Engineer: The target is the GlcG/HbpS family heme-binding protein from Nitrobacter vulgaris: MLSLLKARKIVDQATRRARELGVNISVAVCDNTGRLVALNQMDRSRGWEADRCSIGKAVAAAVSGLPSDRLMERLQRHGLRPISYVVPPRGQRGGLPVFQRGVVQGGCGVSGSATEAQDEECARAGIAAIEETIIESAPGGARSDIFIENRDVK

The starting design is a 63-residue minibinder: MNKEDIRITIKRLKEILKNKDIPKVLNPDYFPEPFGPLILEVLEGDESEEGVKRMISFLEDML

Backbone model:
């Protein structure tokens, strides 16, 4: 399952990406049972709910294997309310599944950026820190090392 | 997305409907993880046969 070591790499690299973007985030990583494994809350993260929202997005992604906004959209289509472990998310993007060898091992959720797109960018950067191979999974590319600043692979 | 756990969860929701034991959806231990906490978060305050049917429909769409 998703180890504490890997989860810490994810939250640290997501935090590094947030610093590059000039935003202050909360980032959470949970395992595939929805259990919180690691959380970074930057000193100036906005909103009293940022930590709770990041956890909710991480769990949504871990459970579904979908980005958090896609799960919430599906729930709404079926007349169900969105997931919120503590507080309803203010934006729906920012949670991404963590895959290892094609299997969902957990989720990473980010809140507190200026936009939902930045929340998701931070989550993606964090997850890239534990992807050990060069993978051309999408335009914009996966990274092959643990540093958020390394652009050698893509 | 463990599809076997989704199927188990659907089966248990259908049993709840058949037995008219709707409040059991609020017991997260009745379902495989992480679906117990998920169902609690979504259905708390809306514990009805219709809510359970909607949850089944959603889970079937995830298979």
């Amino acid at each position: 399952m998703l180890s504490l070591l890997k989860a810490r790499k994810i939250v640290d690299q997501a935090t590094r990406r947030a610093r590059e973007l000039g935003v202050n985030i909360s980032v959470a990583v949970c395992d595939n049972t929805g259990r919180l494994v690691a959380l970074n809350q930057m000193d100036r993260s906005r909103g009293w709910e940022a930590d709770r929202c990041s956890i909710g997005k991480a769990v949504a992604a871990a459970v579904s294997g979908l980005p958090s906004d896609r799960l919430m959209e599906r729930l709404q289509r079926h007349g169900l309310r969105p997931i919120s472990y503590v507080v309803p998310p203010r934006g729906q993007r920012g949670g991404l599944p963590v895959f290892q060898r094609g299997v969902v091992q957990g989720g990473c959720g980010v809140s507190g950026s200026a936009t939902e797109a930045q929340d998701e960018e931070c989550a993606r950067a964090g997850i890239a820190a534990i992807e050990e191979t060069i993978i051309e999974s999408a335009p914009g590319g996966a990274r092959s090392d643990i540093f958020i600043e390394n652009r050698d692979v893509k | 997305m463990n599809k076997e756990d989704i199927r188990i969860t659907i089966k248990r929701l259908k049993e709840i409907l058949k037995n008219k034991d709707i409040p059991k959806v609020l017991n997260p231990d009745y379902f495989p993880e992480p679906f117990g906490p998920l169902i609690l978060e979504v259905l708390e305050g809306d514990e009805s046969e219709e809510g359970v049917k909607r949850m089944i429909s959603f889970l079937e769409d995830m298979l």

Where do they meet?

Analyst: The binder's helix 3 lies against target T33, V63 and the loop from L80 to Y85. Its helix 4 meets the target helix spanning L71 to H78 and the start of that loop. All structures and effects here come from prediction, and no binding has been measured.

Engineer: Each trial alters the parent sequence, the best binder so far. Imagine it differs only by F58L. How does predicted affinity compare?

Analyst: It is far lower. In helix 4, F58 rests against target L71, R74, L75, H78 and L80, and with leucine no reliable pose emerges. Leucine is hydrophobic too, but probably cannot fill the space of a flat ring.

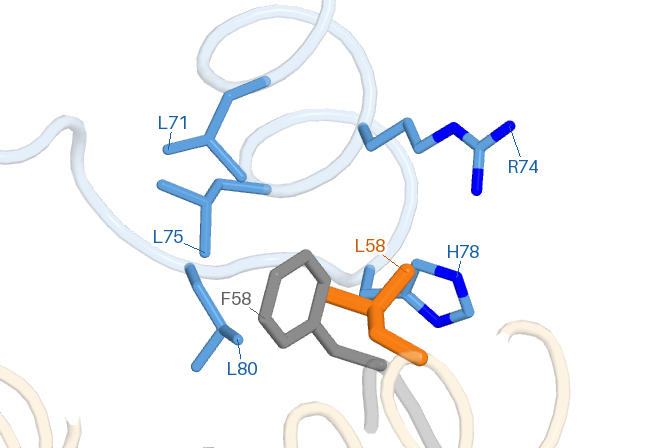
F58L laid onto the parent's pose near target L71, R74, L75, H78 and L80, with the old side chain gray, the new one orange and target residues blue. In every panel, a dashed line is a polar contact in that particular model; the description keeps to bonds found in a majority of the models.

Engineer: With E33D, is the predicted binder stronger or weaker?

Analyst: Neither, so the parent stays. The shorter loop side chain only grazes target T33, where E33 packed, and binder M62 loses target L66. Neither contact seems decisive.

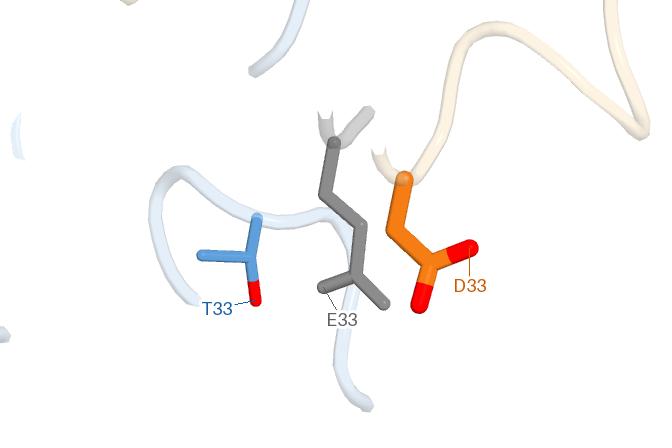
E33D beside target T33.

Engineer: Consider F58P. Does it raise, lower or preserve predicted binding?

Analyst: It lowers it sharply, leaving no dependable pose. Proline removes the ring from the target's L71–L80 patch and probably disrupts helix 4 as well.

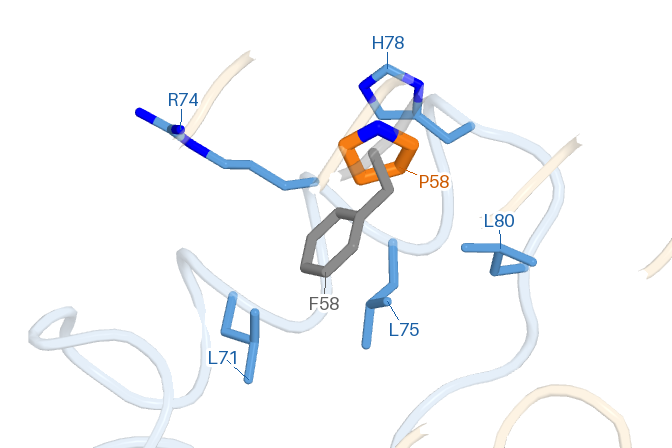
F58P laid onto the parent's pose near target L71, R74, L75, H78 and L80.

Engineer: How does modelled affinity compare with E41Q and L43P?

Analyst: It is roughly unchanged, so neither is kept. In helix 3, Q41 trades packing on target S84 and Y85 for R81, P82 and I83, hydrogen bonding to the I83 backbone. P43 gives up a marginal contact. Binder L38 gains target V59 while binder V42 loses L80 and R81, so gains and losses may cancel.

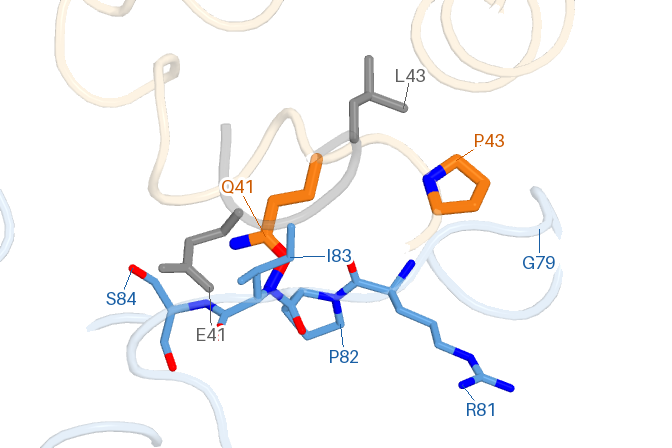
E41Q and L43P near target G79 and R81–S84, with the old binder laid onto the new pose.

Engineer: Do E33P, L43V and D61M make a stronger or weaker predicted binder?

Analyst: Weaker, with no trustworthy pose. D61, in helix 4, had a salt bridge to target R77 and a hydrogen bond to H78. Methionine is poorly suited to either role, though the other substitutions could share the blame.

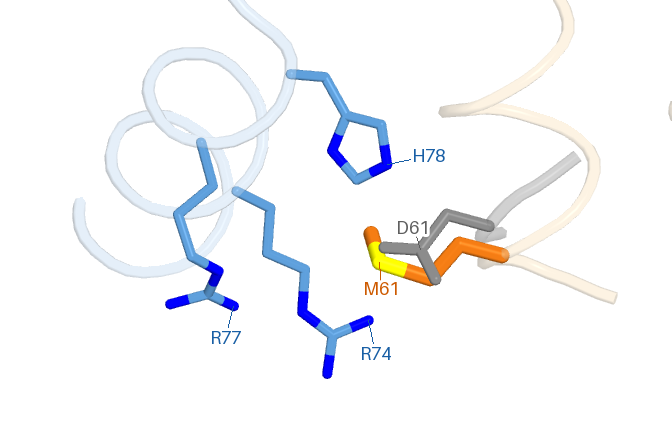
D61M near target R74, R77 and H78.

Engineer: What do E41M and F58E do to computed binding?

Analyst: They lower it greatly, and the pose becomes uncertain. Glutamate would put a charge among the target leucines that F58 covered. That is a likely cause, but the effect of M41 beside the target loop cannot be separated.

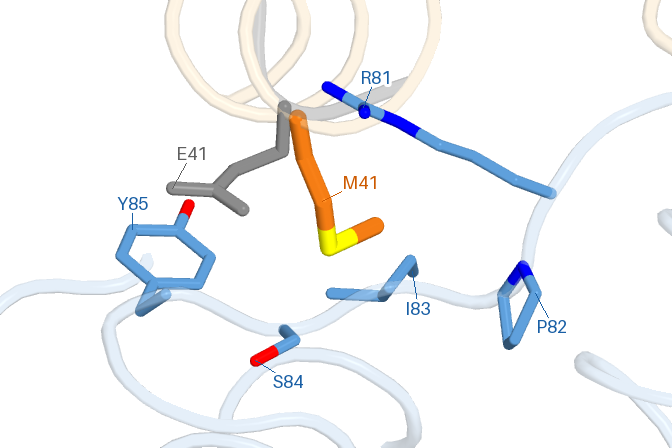
E41M laid onto the parent's pose near target R81–Y85.

Engineer: Imagine L38A with F58Y. Where does predicted affinity land?

Analyst: Far lower, without a convincing pose. Alanine shortens a helix 3 side chain that packed on target V63 and I83, while tyrosine adds a hydroxyl in a largely nonpolar spot. Either could be responsible.

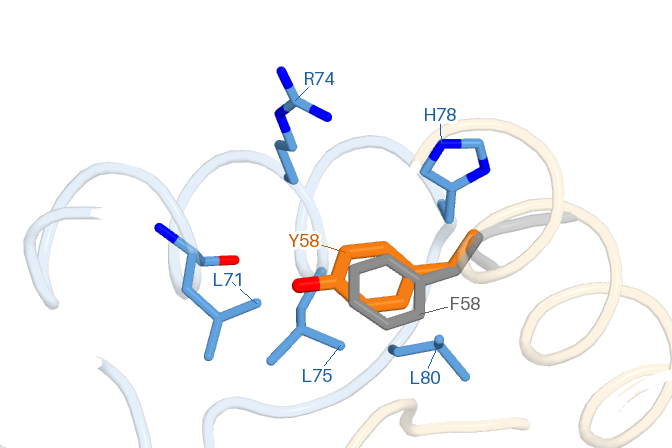
F58Y laid onto the parent's pose near target L71, R74, L75, H78 and L80.

Engineer: Would you expect a stronger or weaker binder from E41R?

Analyst: The prediction is stronger, and R41 joins the parent sequence. It packs on target I83 in place of glutamate's contacts with R81, S84 and Y85. Binder V42 gains target L75, although M62 loses L66. Arginine's long side chain may seat helix 3 better against the loop.

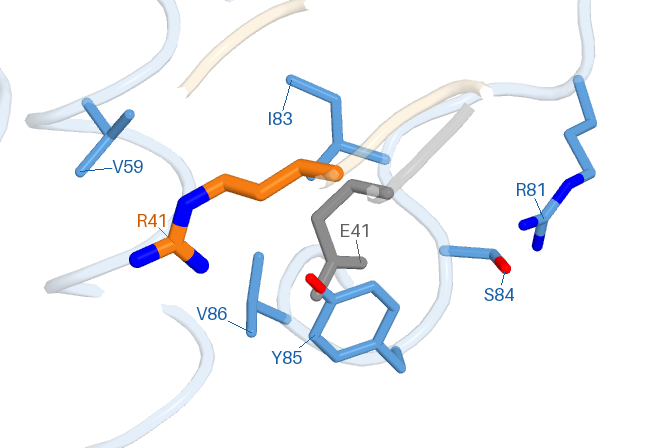
E41R near target V59, R81, I83, S84, Y85 and V86.

Engineer: Does G51N raise, lower or preserve modelled binding?

Analyst: It preserves it, and the parent stays. Glycine and asparagine both just brush target L80 from helix 4.

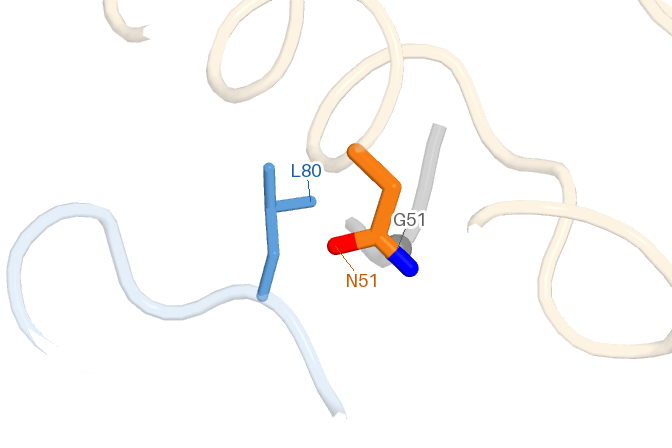
G51N beside target L80.

Engineer: How does predicted affinity compare with F35L and E44K?

Analyst: It is higher, and both carry forward. The contacts don't explain why: position 35 in helix 3 has no lasting target contact, and loop position 44 keeps its backbone hydrogen bond to target R81.

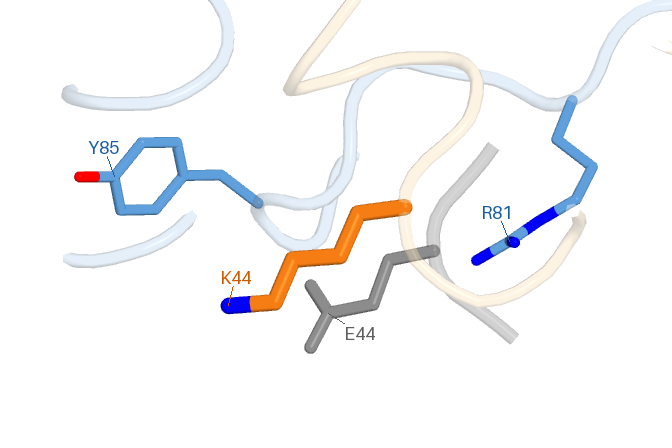
E44K near target R81 and Y85.

Engineer: With L43F and M55R, is the modelled binder stronger or weaker?

Analyst: Weaker. F43 gains packing on target L75 and L80, but R55 in helix 4 hardly reaches L80, which methionine covered. Binder V42 also loses L80, R41 loses I83, and K44 loses its bond to R81. The new ring may not repay that disturbance.

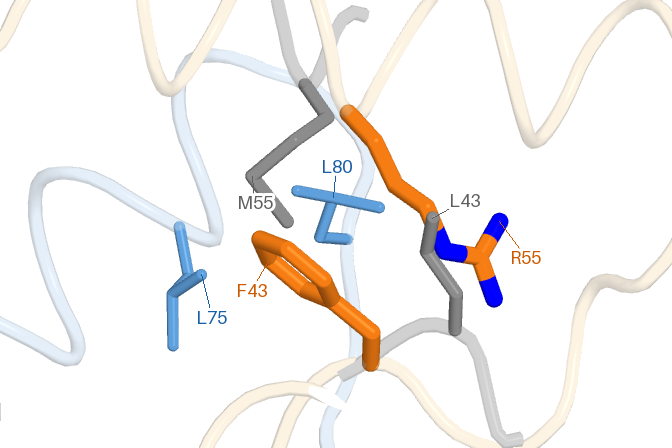
L43F and M55R near target L75 and L80.

Engineer: Consider L43I, G45Y and F58T. What happens to predicted binding?

Analyst: It falls steeply, with no credible pose. Positions 43 and 45 only skimmed target L80 and R81, so replacing the F58 ring with small, polar threonine is the likeliest cause, though it isn't isolated.

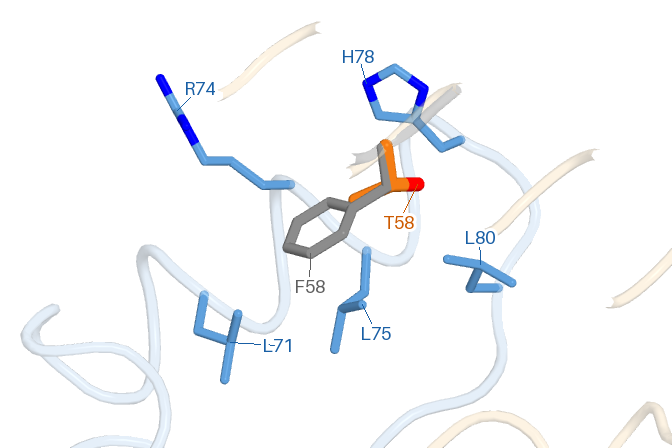
F58T laid onto the parent's pose near target L71, R74, L75, H78 and L80.

Engineer: Imagine E33I with P37V. How does computed affinity compare?

Analyst: It is higher, and both enter the parent sequence. I33 packs on target T33, which glutamate was only grazing in this parent. V37, in helix 3, keeps T33 and adds V63. Branched nonpolar side chains plausibly suit these methyl-bearing residues, though neither substitution can take sole credit.

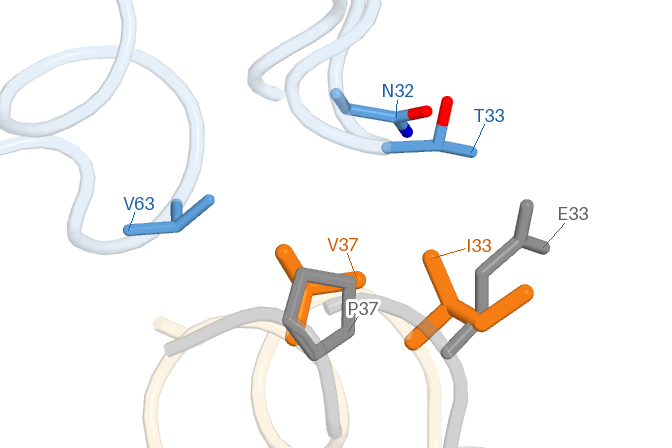
P37V and E33I near target N32, T33 and V63.

Engineer: Do L38R, R41K and L43S give a stronger or weaker predicted binder?

Analyst: Much weaker, and the pose moves. R38 still meets target V63 and S43 packs on L80, but K41 merely brushes S84, whereas R41 packed on V59 in this parent. Binder P34 and V37 lose V63, and V42 loses L80. A charge at 38 may unsettle this nonpolar face.

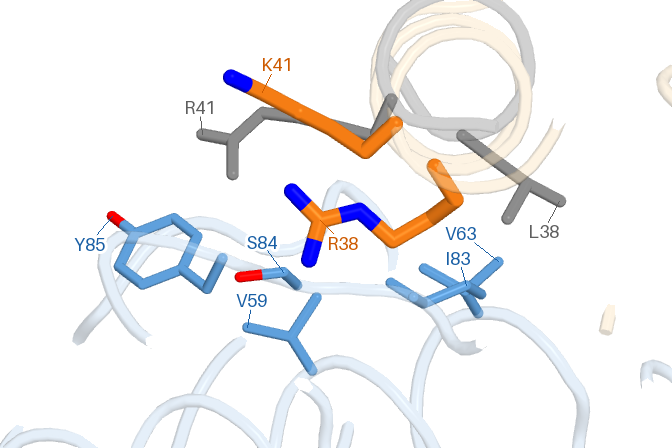
R41K and L38R near target V59, V63 and I83–Y85, with the old binder laid onto the new pose.

Engineer: Do D5K, D61N and M62E raise, lower or preserve modelled binding?

Analyst: They lower it greatly, and no firm pose remains. D5, in helix 1, had no consistent target contact. N61 drops the charge that paired with target R74 and R77, and E62 replaces a methionine packed on R74. Their individual effects are unresolved.

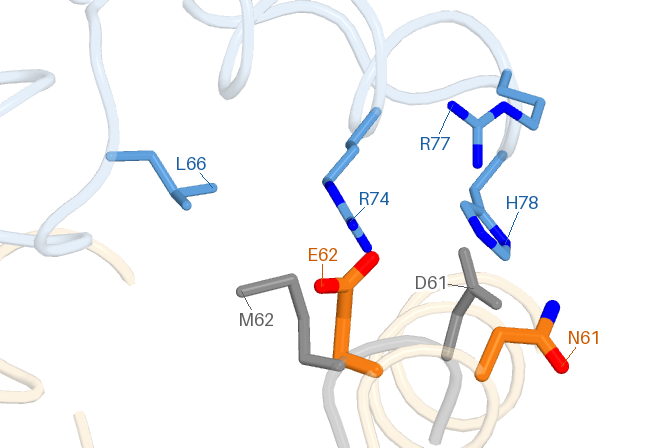
D61N and M62E laid onto the parent's pose near target L66, R74, R77 and H78.

Engineer: How does predicted affinity compare with P34M, L38S and K44R?

Analyst: It is far lower. M34 meets target N32 instead of V63, S38 scarcely reaches V63, and binder V37 loses it too. R44 adds just a faint touch on I83. Uncovering V63 is a plausible explanation.

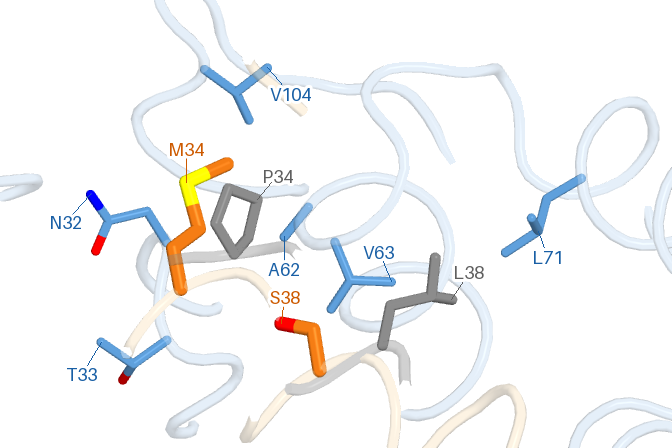
P34M and L38S near target N32, T33, A62, V63, L71 and V104.

Engineer: With L38F, R41L and L43F, is the computed binder stronger or weaker?

Analyst: Weaker. F38 extends from target V63 to S64, L71 and L75, L41 moves from V59 to V63, and F43 makes no lasting contact. Binder V42 loses L75 and M62 loses R74. The larger ring may displace its neighbours, or the arginine may be missed.

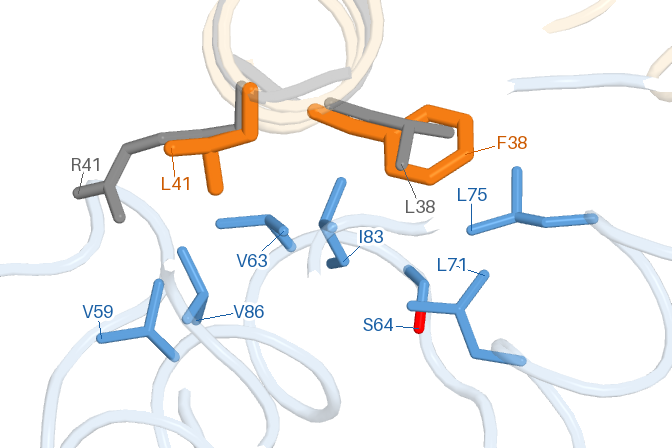
R41L and L38F near target V59, V63, S64, L71, L75, I83 and V86.

Engineer: Consider G51N, L59F and D61S. What do they do to predicted binding?

Analyst: They raise it, and all three are kept. In helix 4, N51 now packs on target L80, and S61 hydrogen bonds to R74 and H78 in place of the salt bridges. F59 has no stable target contact. Binder L38 gains L71 and V42 gains P82, while F58 loses L80 and a backbone bond to H78. G51N alone made little difference in an earlier parent, so the credit stays with the group.

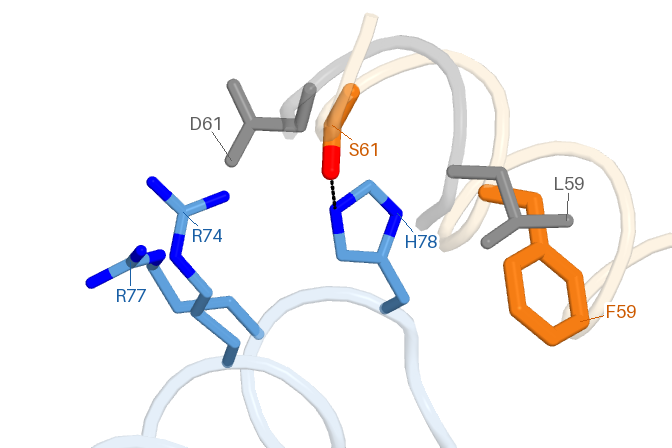
D61S and L59F near target R74, R77 and H78.

Engineer: Imagine R54I with F58W. How does modelled affinity compare?

Analyst: It is far lower, with no reliable pose. Isoleucine cannot make the hydrogen bond that R54 sends from helix 4 to the target G79 backbone, and tryptophan may be too bulky for the F58 site. Either could contribute.

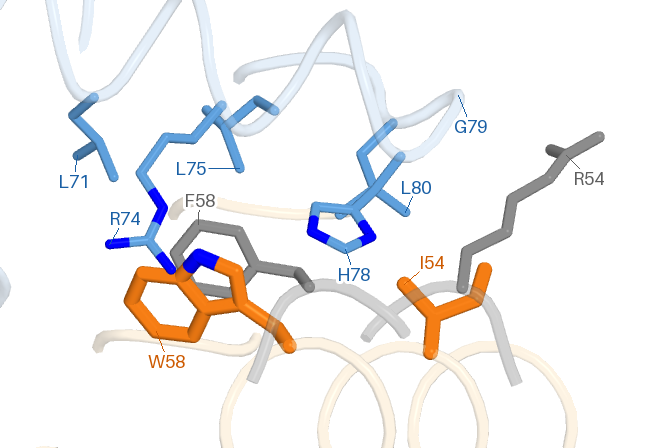
F58W and R54I laid onto the parent's pose near target L71, R74, L75 and H78–L80.

Engineer: Which design comes out best overall?

Analyst: The one carrying E33I, F35L, P37V, E41R, E44K, G51N, L59F and D61S. It is predicted to bind far better than the start, with a confidently modelled interface: MNKEDIRITIKRLKEILKNKDIPKVLNPDYFPIPLGVLILRVLKGDESEENVKRMISFFESML

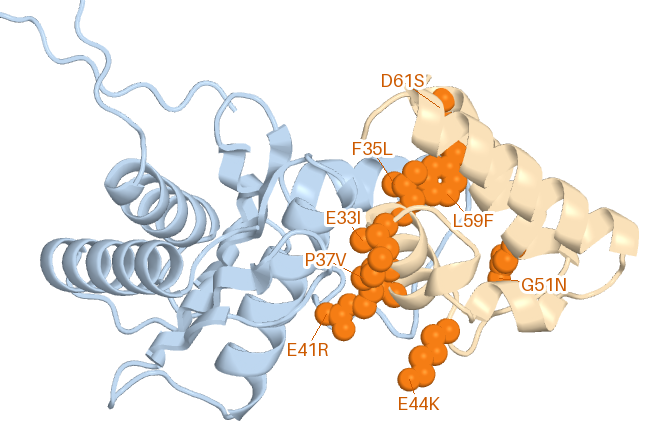
The final complex, with the target pale blue, the binder pale orange and side chains that differ from the start as orange spheres.

Engineer: What does this target want from a binder?

Analyst: The predictions favor phenylalanine at binder position 58, against target L71, R74, L75 and H78. Every variant replacing it fares far worse, although only leucine and proline are tested alone.

They also favor modest nonpolar side chains: binder I33 on target T33, binder P34, V37 and L38 over V63, and binder V42 and M55 on L80. Arginine suits position 41 beside the target loop, the one substitution shown to help by itself. Polar contacts line the edge, with binder R54 reaching the target G79 backbone, S57 reaching H78, and S61 reaching R74 and H78, so a salt bridge at 61 appears dispensable.

Above all, the predictions argue against replacing F58. More tentatively, since the evidence comes from combined substitutions, they argue against shrinking, enlarging or charging L38, and against charges at 55 or 62.